A phenylalanine juts from a helix of dihydroneopterin aldolase from Methanosarcinales, with an isoleucine and a pair of glycines farther along the same face. This enzyme is the target for a 69-residue minibinder.

Target sequence: MKHRIISSGEQAVFEAGIKLGALYHQFTGAPISPTSVDSMEKAIEESIALQPYVINITVKIDRDIINARLNKFGYCEIEGRMLDITLITRVGCSTATVRLSYDSKLEYPLMKILQIEEN

Starting binder: GKKRTITRKAKNITLTAIYDEDTNELYLQLRWNGSPFVVELELDFDDDIDDDELEEYAEEFFESAKRDQ

Predicted starting complex, target first:
């Protein structure tokens, strides 16, 4: 029986998932405020962009949810529902574009594969 | 049943590989300790795979995930 070769496109998707899962684990629970959110978005983007296979990352943390969840000290904690992240990875000639965003029907942050390109 | 499962654990991550014998689909699920977020990749196969092949796929993806920790 011929052994199935894992495609570079499948590998690119898996690498994107690894980065998104690690990001979720590392940053949820961190304190955030309306005055710090811009800096936090950039810090996450720059940190993830250093990692192997990452071509580009865009991080958006929902300001409306932040403002609605502030405590009396003027901050809240980053939650998965606040995250809207688009990540592009490449393995070999394959590029995957993947998005992590909150699905309100499932009430769950969901990773979706937007595109796999062969170049 | 009709599913075979392999689990690998290290530090803060757990990989669960679930092979469905009825559909010939392999699901690779990656979890971080304390995180509700699950990463899942599905691989389709033409024919059933044996336990050694299943272990090789699980180990390959688990080692990739460990390097990114």

Every structure and verdict here comes from computation rather than measurement. Each step makes substitutions in the parent, meaning the best design so far, and is judged against it.

In the binder, Glu40 grazes target Met111, Phe61 rests on target Ile6 and Phe14, and Ala65 meets target Ile18. E40K/F61Y/A65N: keep or toss?

Toss; predicted binding worsens sharply. No reliable pose emerges. Adding polar groups where the binder's helix meets hydrophobic side chains may be costly, though no substitution is tested alone.

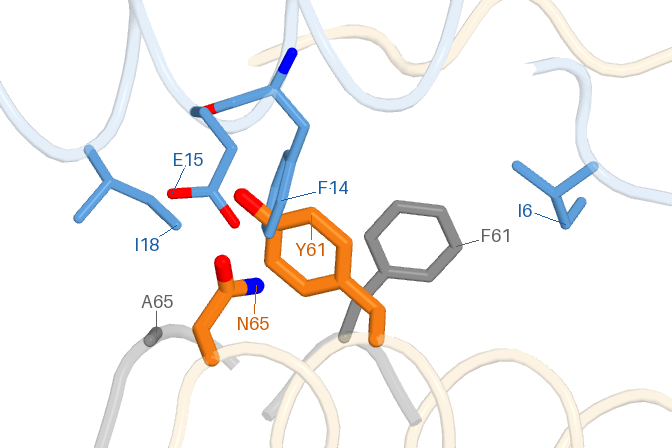
F61Y/A65N overlaid on the parent's pose near target Ile6, Phe14 and Ile18, with old side chains gray, new ones orange and target residues blue. Only one of the repeated predictions is pictured each time, with dashes for its possible hydrogen bonds; the text counts only contacts that most of the models share.

Binder Pro36 lies against target Tyr24 and makes a backbone hydrogen bond to target Tyr108, while binder Glu40 brushes target Met111 and binder Phe45 leans on target Arg4. Can you tell whether P36Y/E40I/F45V compromises binding?

Yes, modelled binding is badly compromised. Tyr36 finds no lasting partner, Val45 hardly reaches the arginine, and Ile40 stays marginal. Losing the rigid proline may unsettle its loop, where neighboring contacts also disappear.

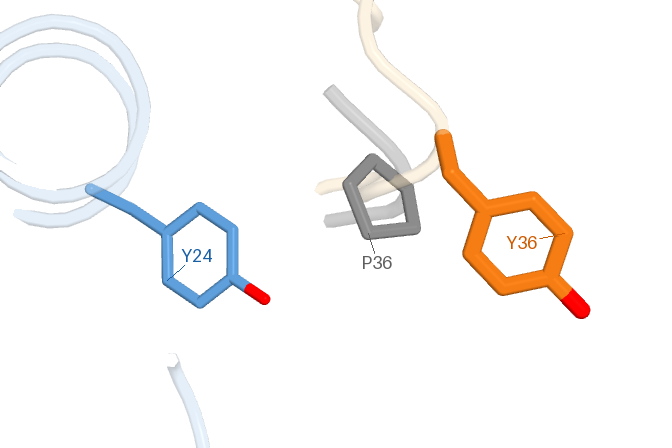
P36Y beside target Tyr24.

Binder Asn12 has no steady target contact, and Ser64, on the binder's helix, skims target Glu15 and Ile18. Is N12K/S64A worth synthesizing for tighter binding?

No, it is predicted to bind worse. The new side chains engage no more than the old, yet binder Trp32, Asn33 and Pro36 lose contacts as others form elsewhere. The local contacts do not explain this shift.

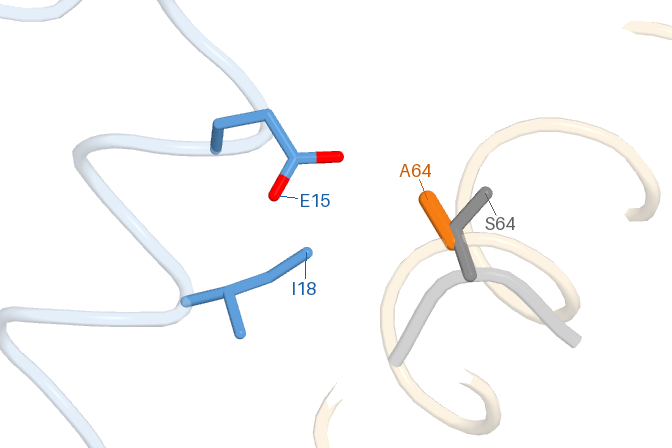
S64A near target Glu15 and Ile18.

Neither Asn12 nor Glu25 of the binder holds on to the target. Does N12K/E25T compromise binding relative to the parent?

Yes, the prediction is weaker binding. Both positions stay out of contact. Despite gains elsewhere, binder Asn33, Pro36 and Phe37 let go of target His25, Tyr24 and Leu20 respectively, suggesting an indirect effect on their loop.

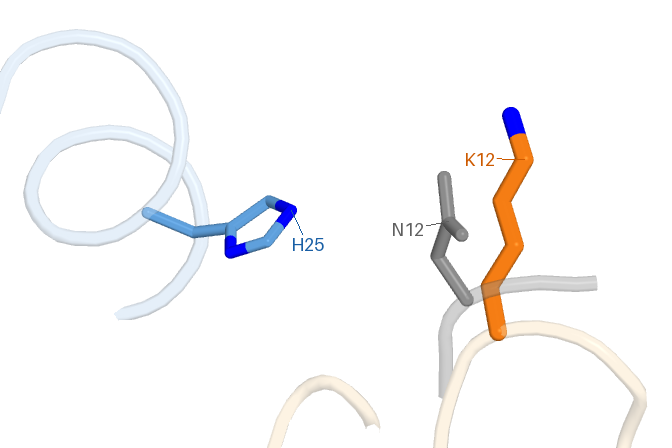
N12K with target His25.

Binder Ile6, in the first strand, also lacks a target partner, like Asn12. Any binding penalty from I6V/N12K?

Yes, a large predicted penalty. Neither new residue engages the target, and the binder again loses contacts with target His25 and Leu20. Why the cost is so large is unclear.

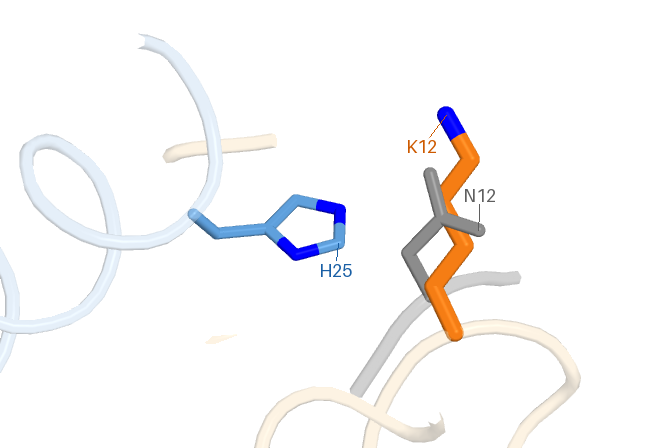
N12K shown with target His25.

Binder Phe45 lies on target Arg4, while binder Tyr57 hydrogen-bonds to that arginine's backbone and touches target Ile6. F45P/Y57F: keep or toss?

Toss; computed binding is far worse, with no dependable pose. Phenylalanine lacks tyrosine's hydrogen-bonding hydroxyl, and proline removes an aromatic ring while constraining the backbone. Either could loosen the hold on the target's N-terminal loop.

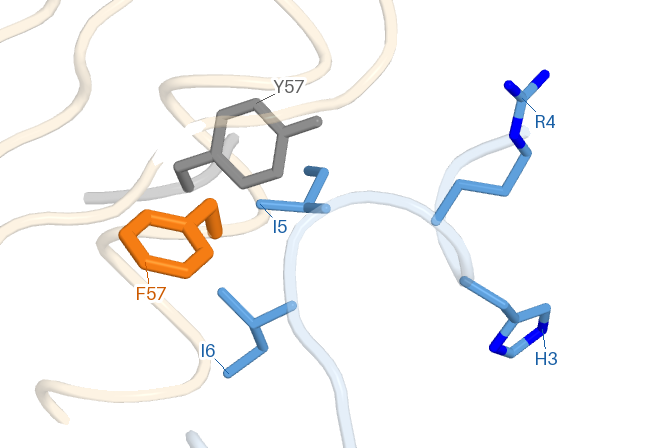
Y57F beside target His3, Arg4, Ile5 and Ile6.

Binder Phe37 nestles among target Leu20, Gly21, Tyr24, Leu100, Pro109 and Met111. Binder Asn33 and Tyr57 hydrogen-bond to target His25 and Arg4 respectively. Would you say N33S/F37P/Y57F compromises binding?

Yes, severely, according to the prediction. The binder cannot be placed with confidence. Proline probably cannot fill the hydrophobic pocket, though the other substitutions may share the blame.

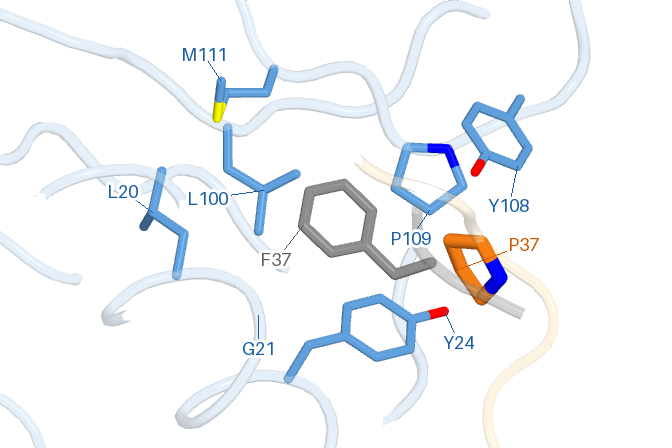
F37P overlaid on the parent's pose among target Leu20, Gly21, Tyr24 and Leu100.

Binder Ile6, Leu15 and Glu25 sit on separate strands, none in steady contact with the target. Is I6V/L15F/E25T worth making if the goal is tighter binding?

No, expect much weaker binding. Phe15 reaches target Phe14 and binder Arg67 forms a salt bridge with target Glu15, but binder Phe37 loses target Leu20. New contacts may not compensate for a less well seated ring.

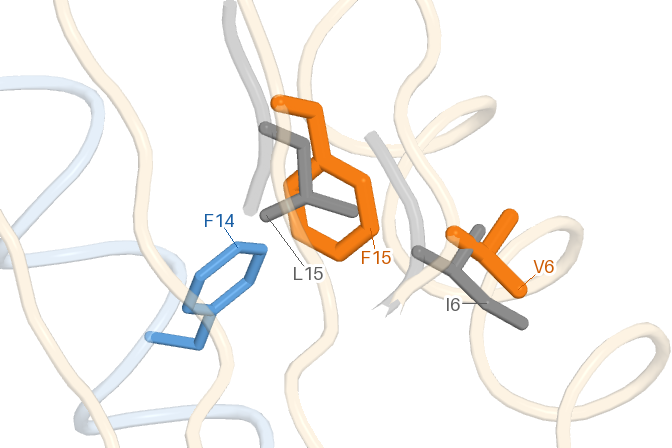
L15F and I6V with target Phe14.

Binder Phe37 fills its pocket and Tyr57 holds target Arg4 and Ile6. Binder Asp68 touches target Ile18 and pairs with target Lys19, close to the like-charged target Glu15. Does F37M/Y57R/D68R compromise binding relative to the parent?

Yes, predicted binding falls steeply, and no convincing pose remains. Flexible chains replace aromatic rings, and Arg68 could repel the lysine, but these effects cannot be separated.

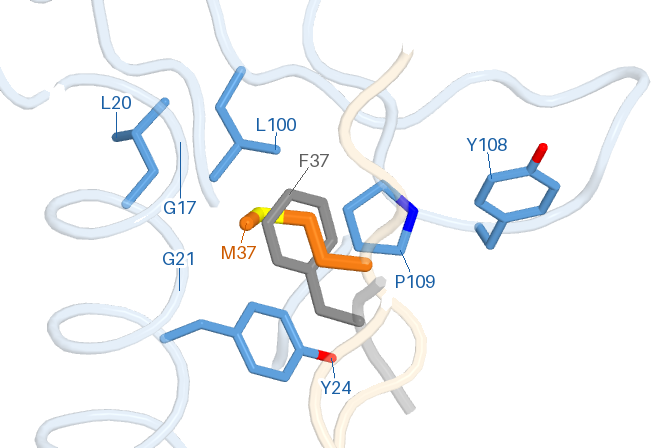
F37M among target Leu20, Gly21, Tyr24 and Leu100.

Leu43, on the binder's fourth strand, sits against target Ile6 and Glu10. Any binding penalty from L43M?

Yes, a heavy one in the model, leaving the pose uncertain. Methionine is also hydrophobic, so this lone substitution suggests that leucine's shorter, branched shape matters.

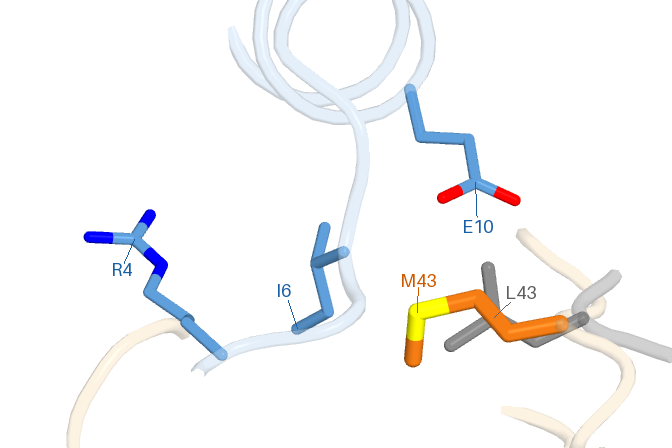
L43M near target Arg4, Ile6 and Glu10.

Leu28, on the binder's third strand, makes no lasting target contact. L28I: keep or toss?

Keep; predicted binding improves, and this variant becomes the parent. Ile28 now meets target Phe14, as does binder Leu30. Isoleucine branches nearer the backbone and suits strands, which may help this face settle around the aromatic ring.

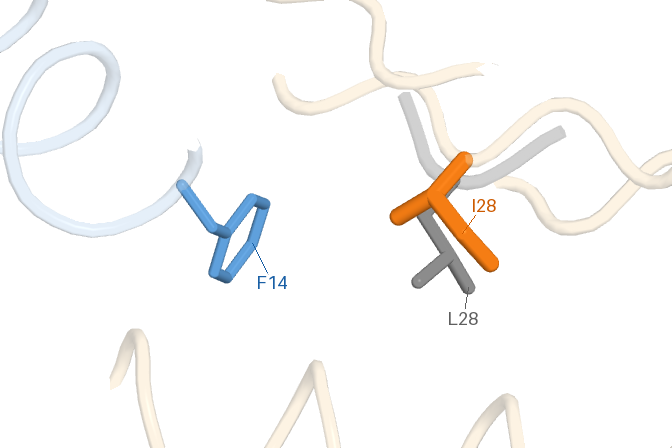
L28I beside target Phe14.

Next door, binder Gln29 has no stable partner on the target. Can you tell whether Q29K compromises binding?

Yes, computed binding weakens. Lys29 stays off the target, while binder Leu41 loses target Val13 and other contacts appear. These changes offer no clear explanation.

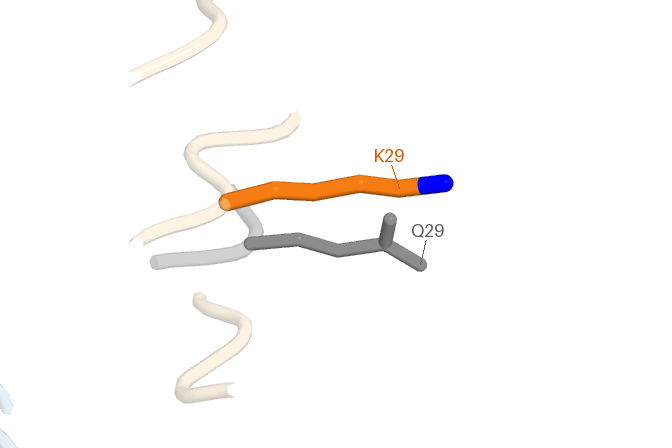
Q29K, with no target residue close enough to draw.

Binder Phe37 still occupies the pocket lined by target Leu20, Gly21, Tyr24, Leu100, Pro109 and Met111. Is F37Y worth synthesizing for tighter binding?

No, it is predicted to bind far worse. Tyr37 keeps much of the pocket but loses target Leu20 and Pro109, and binder Leu30 slips off target Phe14. The added hydroxyl probably fits poorly in this snug, nonpolar space.

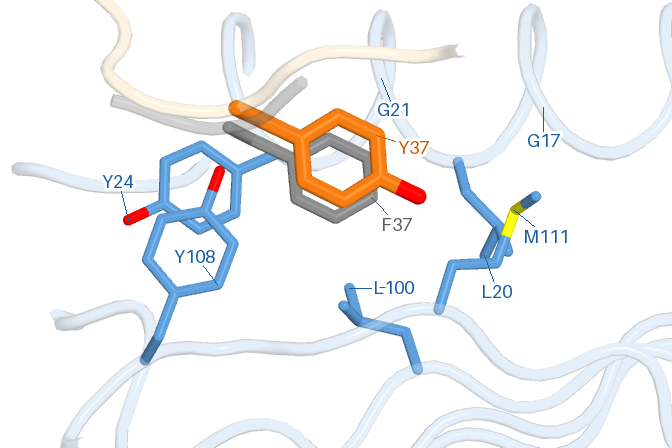
F37Y among target Leu20, Gly21, Tyr24 and Met111.

On the binder's helix, Phe61 touches target Ile6 and Phe14, Ala65 now touches that same phenylalanine, and Asp68 meets target Ile18 and Lys19. Does F61P/A65Q/D68A compromise binding relative to the parent?

Yes, modelled binding suffers greatly, with no trustworthy pose. Proline can break the helix, glutamine may crowd the interface, and alanine cannot form the salt bridge. Any of these could contribute.

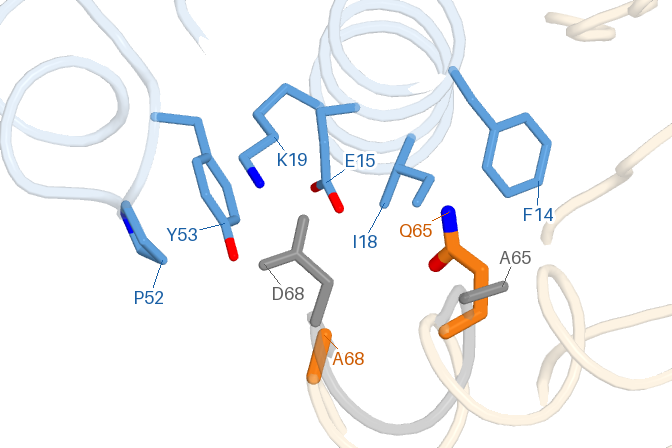
D68A and A65Q overlaid on the parent's pose near target Phe14, Glu15, Ile18 and Lys19.

Binder Glu60 forms a salt bridge with target Lys2, binder Ser64 skims target Phe14 and Ile18, and binder Asn12 remains unengaged. Any binding penalty from N12K/E60Q/S64A?

Yes, a large computed penalty. Gln60 only brushes target Ile6 and Gln11, Ala64 stays marginal, and Lys12 finds no partner. Binder Tyr57 also loses target Lys2. The missing charge pair is a plausible cause, although every variant carrying N12K has fared poorly.

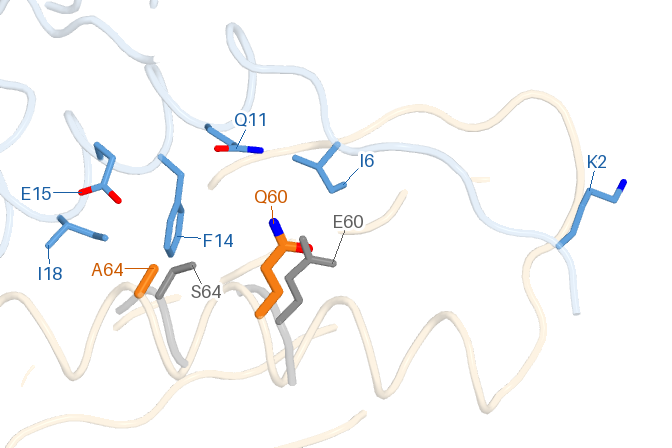
E60Q/S64A near target Lys2, Ile6, Gln11 and Phe14.

Binder Asn24 has no steady target contact, while Ser64 only just reaches target Phe14 and Ile18. N24L/S64A: keep or toss?

Keep; modelled binding improves, and both substitutions join the parent. Ala64 settles against target Phe14 and Leu24 stays off the target, though binder Glu53 loses target His3. Small, nonpolar, helix-favoring alanine plausibly suits the ring. However, S64A also appeared in losing variants alongside N12K, and it cannot take sole credit here.

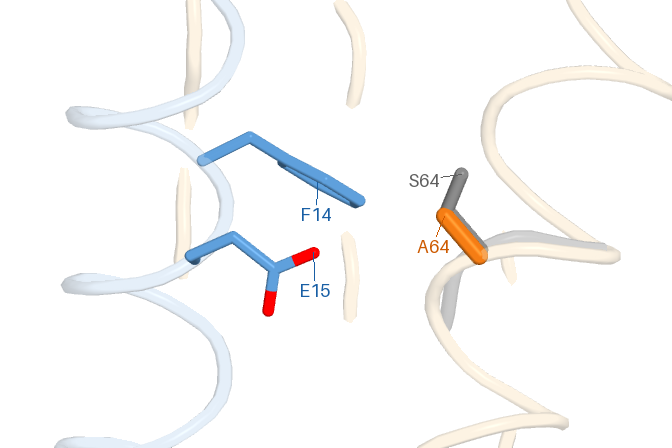
S64A beside target Phe14 and Glu15.

Binder Tyr19, Glu25 and Gln29 are strand residues without lasting target contacts. Would you say Y19F/E25T/Q29K compromises binding?

It doesn't; predicted binding strengthens, and all three are carried forward. None engages the target, but binder Glu53 regains its packing and hydrogen bond with target His3. Since Q29K alone was unfavorable and E25T appeared in earlier losses, the benefit seems indirect and dependent on context.

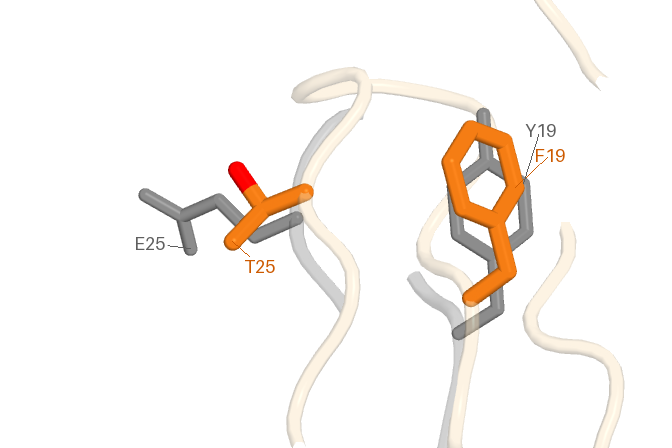
Y19F/E25T, with no target residue close enough to draw.

Binder Leu43, Phe45 and Ala64 rest on target Glu10, Arg4 and Phe14 respectively. Is L43Y/F45E/A64M worth synthesizing for tighter binding?

No, it is expected to bind far worse, and no credible pose is found. Tyrosine and methionine may be too bulky here, while glutamate gives up aromatic packing against the arginine.

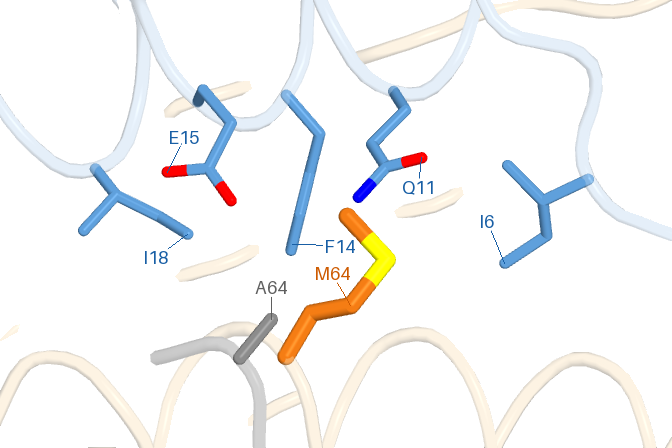
A64M near target Gln11, Phe14, Glu15 and Ile18.

The best design overall carries Y19F/N24L/E25T/L28I/Q29K/S64A. Its predicted binding is far better than that of the start, and its interface is modelled with confidence.

Final binder: GKKRTITRKAKNITLTAIFDEDTLTLYIKLRWNGSPFVVELELDFDDDIDDDELEEYAEEFFEAAKRDQ

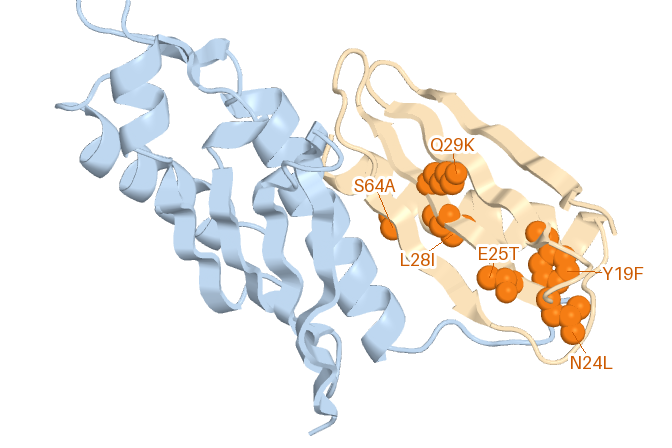
The final complex, with the target pale blue, the binder pale orange and side chains that differ from the start as orange spheres.

The predictions favor a close-fitting nonpolar surface along the target's helix. Binder Ile28, Leu30, Leu41, Phe61 and the small Ala64 surround target Phe14, while binder Leu30, Trp32 and Ala65 cover target Ile18. Single substitutions give the clearest preferences in the binder: isoleucine at 28, leucine over methionine at 43, and phenylalanine over tyrosine at 37, in the pocket by target Leu20 and Tyr24.

Around that core, the favored designs retain polar anchors. Binder Asp44, Glu53 and Tyr57 hydrogen-bond to the target's N-terminal loop, where binder Phe45 adds aromatic packing, and the backbone of binder Val38 holds target Tyr108. Acidic binder residues at 60 and 68 pair with target Lys2 and Lys19.

Combined substitutions argue, less decisively, against new prolines at the interface, bulkier or more polar side chains at binder positions 61, 64 and 65, loss of the Tyr57 hydroxyl or the salt bridges, and lysine at binder position 12.